The starting design is an 81-residue minibinder against a bacterial (S)-ureidoglycine aminohydrolase cupin domain-containing protein, possibly a single domain of it.

Target: MNPSTVLRLISTPDTADANASEDYFLAPEKLITGNPKQTLWMHYTDPTRQYVVGLWRSEPGKWRVRYTEEEYCRMLEGVSVITDEAGHAVTVRAGDEFVVPRGFVGTWEVVETSTKRFVIYEKTPG

Starting binder: DGWIDEYYILDGYLFLLKKNEKIKIIEFYELDDKGEKVDLAQAVVEFERDENGKVVIKPLYKNGDASPQKLLYLKDILKKQ

The two are predicted to dock like this:
């Protein structure tokens, strides 16, 4: 990679690019509803692995989350509901931007298949 | 019992690996400043062999709190196998 080159991002998940997607499933103990397939595109990862930019897509379902990273999100498709431990729910739709801060504990429910642009920061432990 | 036990420490993550001919289980943790375990995730993968007898890994991920960073380290550990 040439470090002085600006990287253009592609936000259409069905379009081929240099970054391969990966499919995965959530840990069974985290699931509340469904067993949604997750798809992750890591478009840029800095050399320290602390700063990652990508796309994420999930089929409908609901699961428990505990964030160890800071995450900026912009919804590109779908409807999701993010609820904290006190029951405060935030509904996010295509075009919405939000941040899930490090230490957030709650649930993520995908009501309609959701796709988001994300940027994360996570300090490595050592 | 046919299991192989190994561990790796990478950038403050601890990975505990247990495997046999068909199953690989990886538990991984963050370590705090005192070296104590803080977080847990688990990956279970199956080994397959292709038509030439070469091992092909077909992952069925089981991750507790999988962030993009944790997935990158898990992939590195899986590549060592």
């Amino acid at each position: 990679m040439n470090p002085s080159t600006v990287l253009r991002l592609i936000s259409t998940p069905d379009t081929a690019d240099a970054n391969a997607s990966e499919d995965y499933f959530l840990a069974p103990e985290k699931l509340i509803t469904g067993n949604p397939k997750q798809t992750l595109w890591m478009h840029y990862t800095d050399p320290t692995r602390q700063y990652v930019v990508g796309l994420w897509r999930s089929e409908p379902g609901k699961w428990r989350v505990r964030y160890t990273e800071e995450e900026y999100c912009r919804m590109l498709e779908g409807v999701s509901v993010i609820t904290d431990e006190a029951g405060h729910a935030v509904t996010v739709r295509a075009g919405d931007e939000f941040v899930v801060p490090r230490g957030f504990v709650g649930t993520w429910e995908v009501v309609e298949t959701s796709t988001k642009r994300f940027v994360i920061y996570e300090k490595t432990p050592g | 019992d046919g299991w192989i036990d190994e561990y790796y420490i990478l950038d403050g993550y601890l990975f505990l690996l247990k495997k046999n001919e068909k199953i690989k289980i990886i538990e991984f943790y963050e370590l705090d400043d005192k070296g104590e375990k803080v977080d847990l995730a688990q990956a279970v993968v199956e080994f397959e062999r292709d038509e030439n007898g070469k091992v092909v890994i077909k992952p069925l991920y089981k991750n507790g709190d999988a962030s993009p960073q944790k997935l990158l380290y898990l992939k590195d550990i899986l590549k060592k196998q």

All structures and outcomes here are computed rather than measured. The binder leans mainly on its helix: P68 nestles against target V52, F118 and I120, while L71 and L72 cover target M42. Around them, binder K70, K75 and D76 form salt bridges with target E122, E22 and R49, respectively. Every mutation is in the binder, and each variant is compared with the reference, the best design so far.

## Variant 1

What does V to I at loop position 38 do?

Prediction: The variant ranks about the same and is not kept. Neither side chain holds a target contact, although binder K62 gains a hydrogen bond to target Y24.

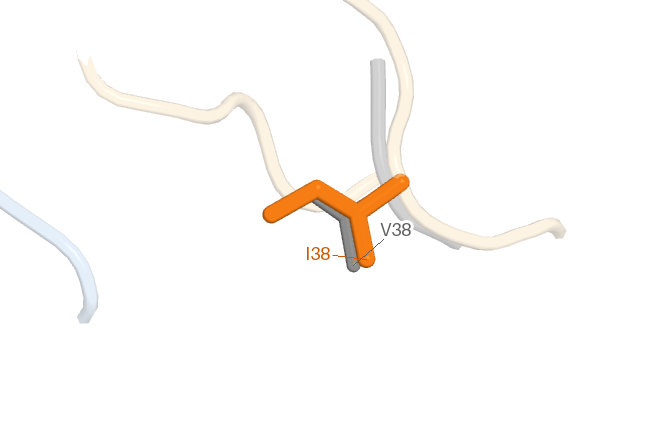
V to I at position 38, old side chain gray and new orange, with no target residue (otherwise blue) near enough to draw. The close-ups each come from a single predicted structure, whose polar contacts are dashed; the description keeps to bonds found in a majority of the models.

## Variant 2

How does L to Y at helix position 71 fare?

Prediction: It ranks far worse. L71 rests against target M42, and the variant cannot be placed reliably. Tyrosine may be too bulky or polar for this spot.

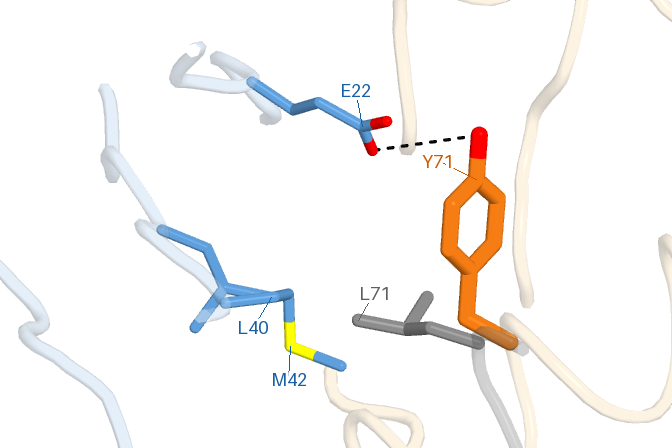
L to Y at position 71, with target E22, L40 and M42.

## Variant 3

And Y to W at helix position 73?

Prediction: This is predicted to diminish binding greatly. Y73 lies against target R49, where a larger ring may not fit, but no dependable complex emerges to confirm that.

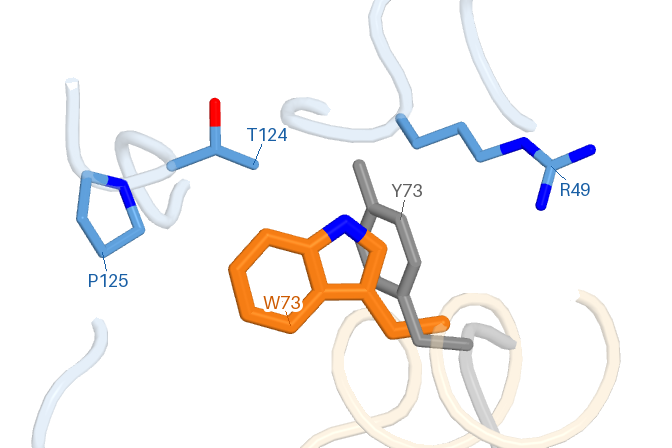
Y to W at position 73, with target R49, T124 and P125.

## Variant 4

What follows from G to N at position 2, P to I at position 59 and D to N at position 65?

Prediction: The variant ranks far worse, and its placement is uncertain. Of the original residues, only D65 steadily engages the target, through salt bridges with K30 and R66, but no mutation can be blamed individually.

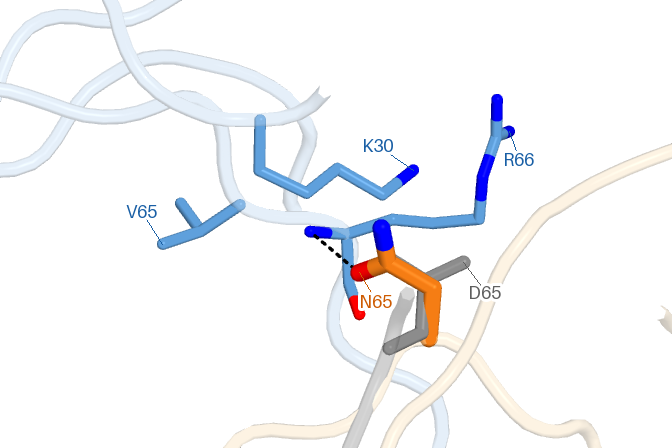
D to N at position 65, with target K30, V65 and R66.

## Variant 5

What about L to D at position 40, P to I at position 59 and G to P at position 64?

Prediction: The variant is predicted to bind far better and becomes the reference. All three positions previously offered little or no contact. Now strand residue I59 meets target E22 and Y24, loop residue P64 lies against target L26, K30 and W63, and D40 touches target E29 despite their like charges.

Binder D39 also gains a salt bridge with target K30, while contacts with target P125 and G126 are lost. Added nonpolar packing plausibly helps, but the credit belongs to the set.

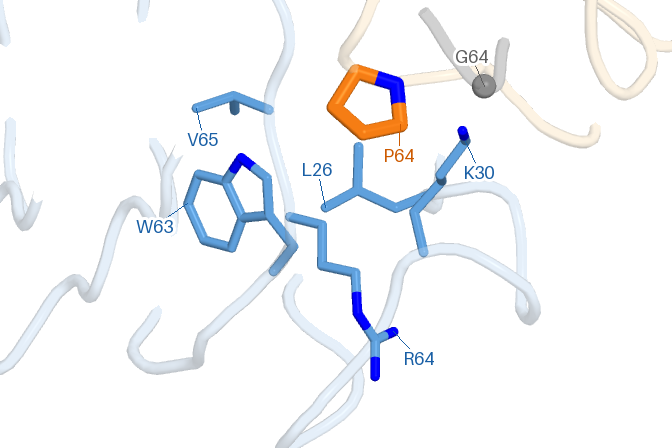
G to P at position 64, the old binder laid onto the new pose, with target L26, K30 and W63.

## Variant 6

How does V to I at position 38 fare in this reference?

Prediction: The predicted effect is neutral, and valine stays. Neither residue engages the target steadily.

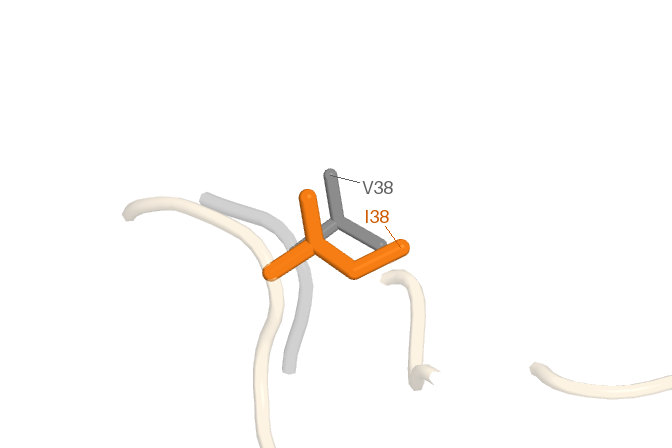
V to I at position 38, with no target residue near enough to draw.

## Variant 7

What comes of D to L at loop position 39?

Prediction: The predicted effect is strongly negative. The salt bridge with target K30 disappears, and leucine only grazes target R66. These basic residues apparently favor an acidic partner.

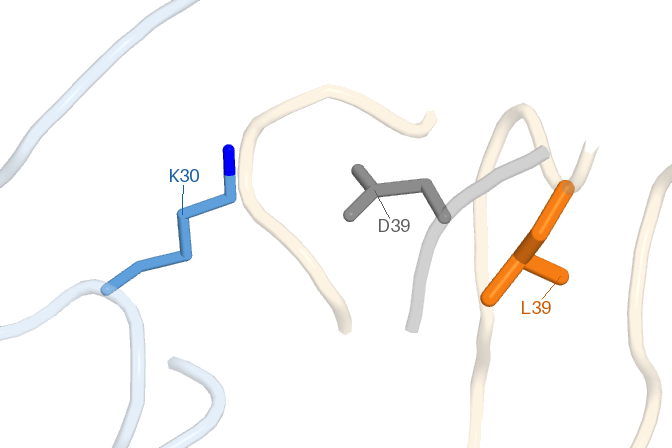
D to L at position 39, with target K30.

## Variant 8

What does D to W at loop position 65 do?

Prediction: It ranks far worse. Tryptophan spreads over target K30, R64, V65 and R66, but loses aspartate's salt bridge to K30 and hydrogen bond to the R66 backbone. More surface seems a poor substitute for a well-placed polar group.

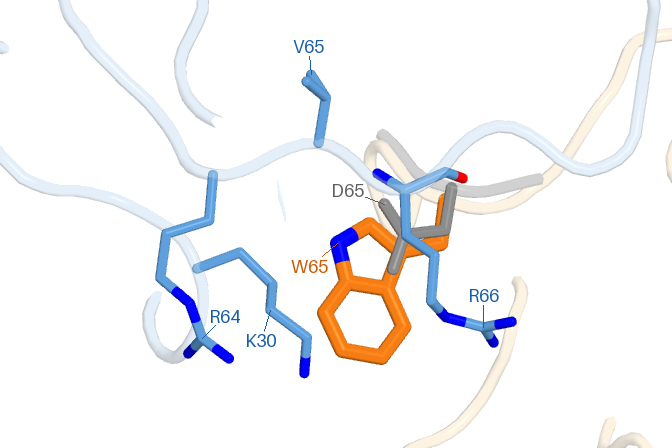
D to W at position 65, with target K30, R64, V65 and R66.

## Variant 9

How about D to V at position 40, K to R at position 62 and S to Q at position 67?

Prediction: The variant is predicted to bind far worse. In the reference, D40 touches target E29, K62 lies along target Y24, and S67 hydrogen-bonds to target E122. Without a trustworthy new arrangement, the cause stays unresolved.

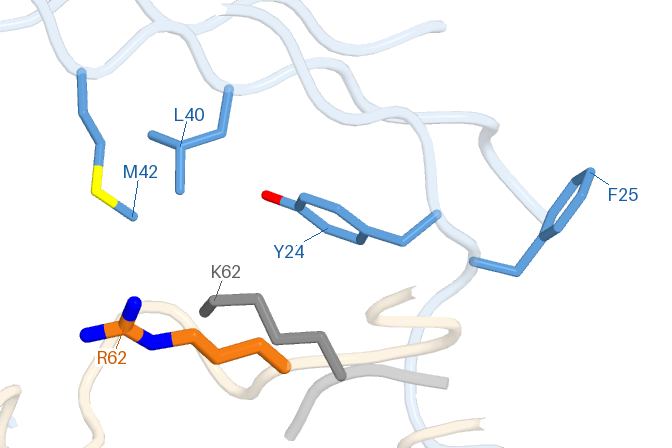
K to R at position 62, laid onto the earlier pose, with target Y24, F25, L40 and M42.

## Variant 10

And D to K at position 40, S to H at position 67 and D to E at position 76?

Prediction: This ranks far worse, with no reliable placement. The old contacts are with target E29, E122 and R49, respectively. Both this variant and the previous one enlarge S67, so crowding is possible, but both also remove D40.

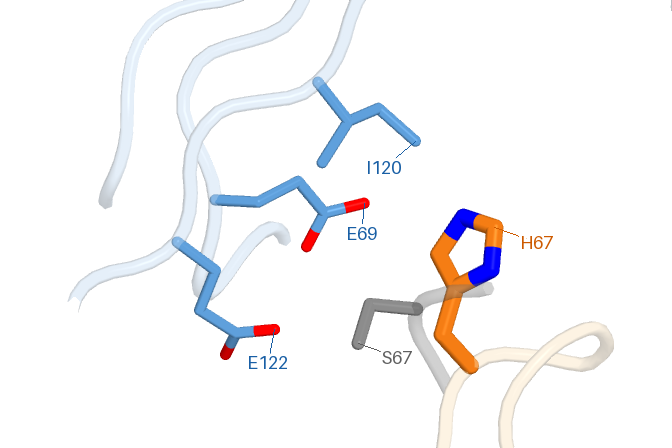
S to H at position 67, with target E69, I120 and E122.

## Variant 11

What happens with K to F at strand position 62?

Prediction: It is predicted to diminish binding. Phenylalanine keeps the contact with target Y24 and the backbone hydrogen bonds to target F25 and A27, so local contacts do not explain the drop.

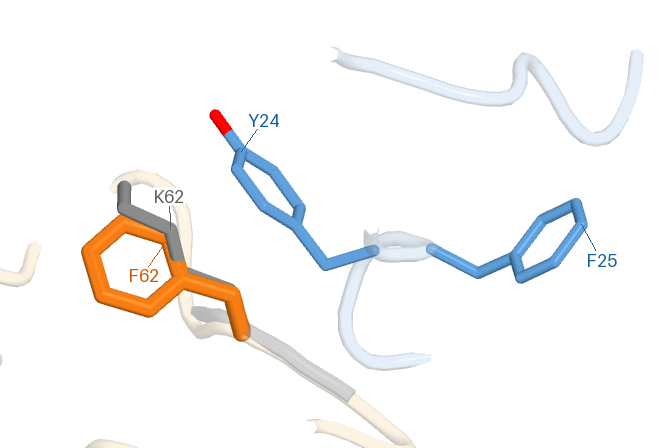
K to F at position 62, with target Y24 and F25.

## Variant 12

Where does N to Q at loop position 63 rank?

Prediction: It ranks far worse. The longer amide leaves target K30 for A27 and a hydrogen bond with E29. Binder I59 and Y61 lose contact with target Y24 and P28, suggesting that one extra methylene disturbs the neighboring strand.

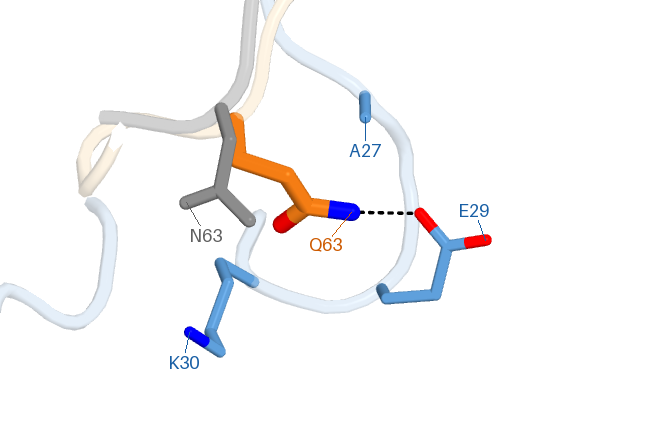
N to Q at position 63, with target A27, E29 and K30.

## Variant 13

What of D to T at position 65, L to K at position 72 and D to E at position 76?

Prediction: Predicted binding is about unchanged, and the reference stays. K72 preserves contact with target M42 and T45, probably through its hydrocarbon stem, and E76 keeps the salt bridge to target R49. T65 loses aspartate's polar bonds, though new salt bridges from binder D39 and D40 may compensate.

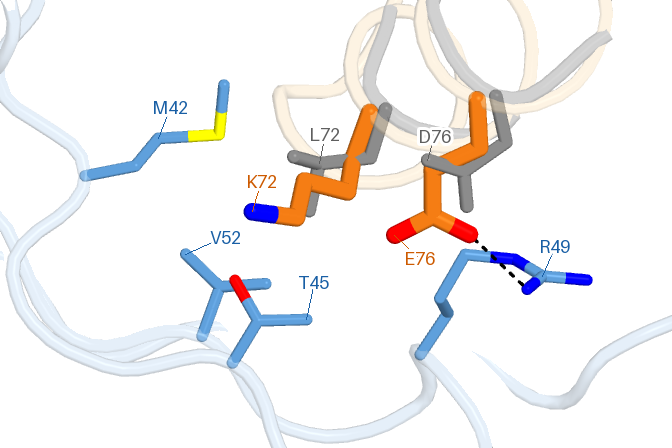
L to K at position 72 and D to E at position 76, with target M42, T45 and R49.

## Variant 14

How does I to T at strand position 59 compare?

Prediction: It ranks about level and is not kept. Threonine gives up target E22 and Y24 and merely brushes F25, while binder L60 picks up Y24. Isoleucine's contacts thus appear dispensable.

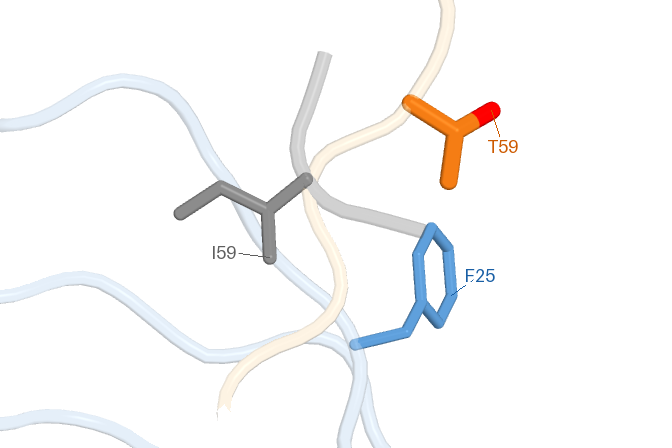
I to T at position 59, the old binder laid onto the new pose, with target F25.

## Variant 15

What does D to N at position 65 do alone?

Prediction: It is predicted to boost binding and joins the reference. Asparagine keeps the hydrogen bond to the backbone of target R66 and adds contact with V65. Target K30 loses this salt bridge but gains one with binder D40. Compact hydrogen bonding may matter more here than charge. The same mutation appears in variant 4, showing how a combination can hide a useful change.

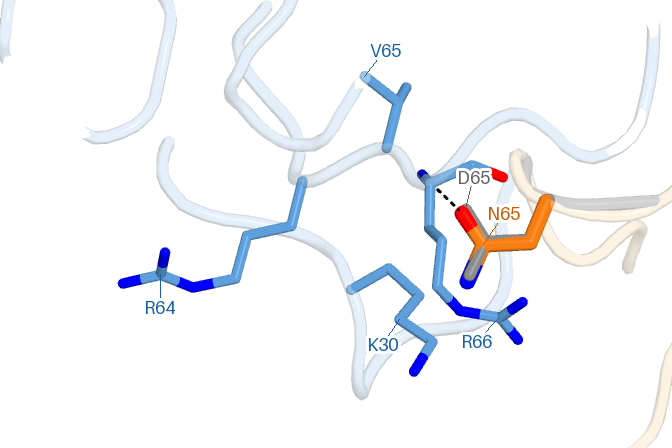
D to N at position 65, with target K30, R64, V65 and R66.

## Variant 16

What follows from D to Q at position 40, I to L at position 59 and N to W at position 65?

Prediction: The predicted effect is strongly negative, and the complex is uncertain. The mutations remove the charge pairing with target K30, reshape the side chain against Y24 and replace the amide bonded to R66. Variant 8 makes tryptophan a suspect, though it is not isolated here.

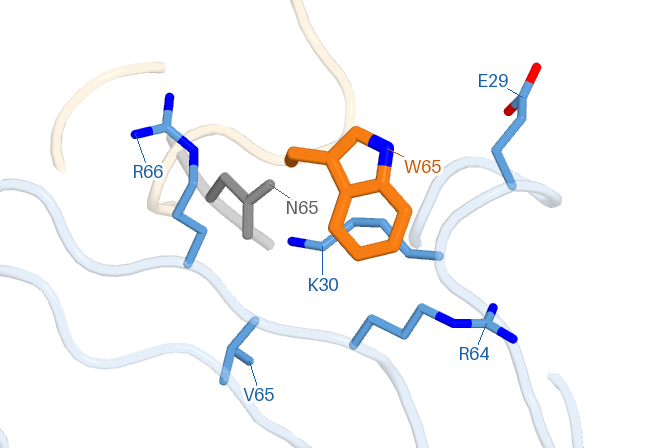
N to W at position 65, with target E29, K30, V65 and R66.

## Variant 17

And Y to W at strand position 13?

Prediction: The variant ranks far worse and finds no convincing placement. Y13 has no stable target contact in the reference, so the contacts offer no explanation.

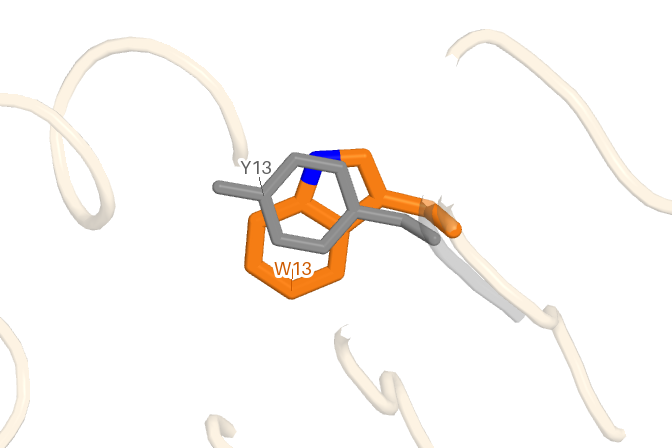
Y to W at position 13, laid onto the earlier pose, with no target residue near enough to draw.

## Variant 18

How does D to L at position 39 fare now?

Prediction: It is again predicted to bind far worse. D39 here bridges both target K30 and R66, whereas leucine holds neither, strengthening the case for a negative charge.

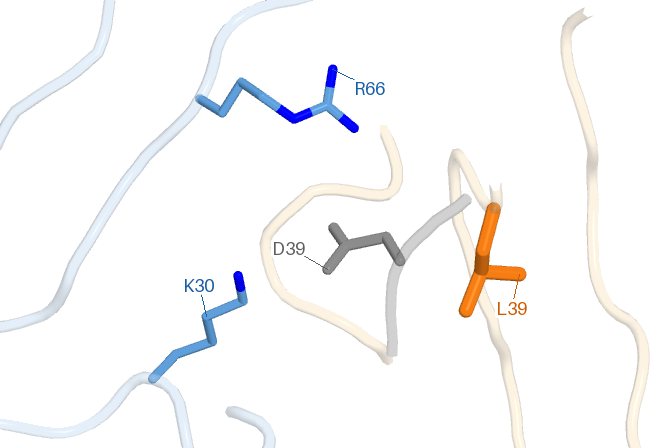
D to L at position 39, with target K30 and R66.

## Variant 19

What does L to K at strand position 14 do?

Prediction: The predicted effect is positive, and this becomes the reference. Neither residue steadily touches the target, so the benefit is probably indirect. Nearby, binder D11 and Y13 gain contact with target T124, and D11 regains a backbone hydrogen bond with target G126, although some packing elsewhere is lost.

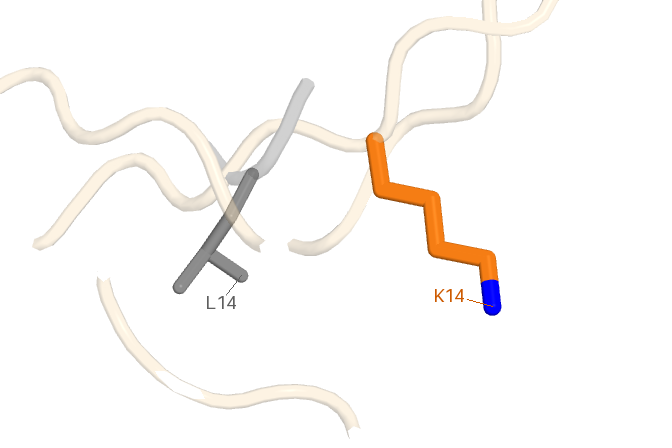
L to K at position 14, the old binder laid onto the new pose, with no target residue near enough to draw.

## What this target wants

Variant 19 is the best design, ranking far better than the start, with a confidently predicted interface. It carries K14, D40, I59, P64 and N65.

Final binder: DGWIDEYYILDGYKFLLKKNEKIKIIEFYELDDKGEKVDDAQAVVEFERDENGKVVIKILYKNPNASPQKLLYLKDILKKQ

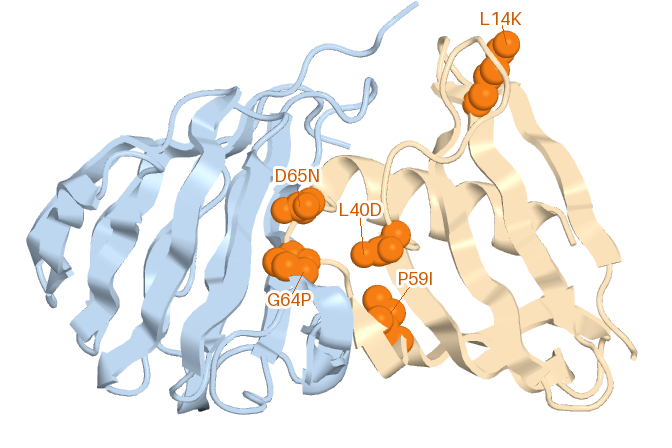
The final complex, target pale blue and binder pale orange, with side chains that differ from the start as orange spheres.

The predictions favor a helix with nonpolar P68 and L71 against the target patch around M42, flanked by binder K70, K75 and an acid at position 76. Binder L60 and K62 pair their backbones with the target around F25, and P64 adds nonpolar contact. Facing target K30 and R66, the favored binder residues are acidic D39 and D40, with compact asparagines at positions 63 and 65. Lysine is preferred to leucine at position 14.

The predictions disfavor replacing the acid at binder position 39 with leucine, lengthening N63, or introducing bulkier aromatic side chains at positions 13, 62, 65, 71 and 73.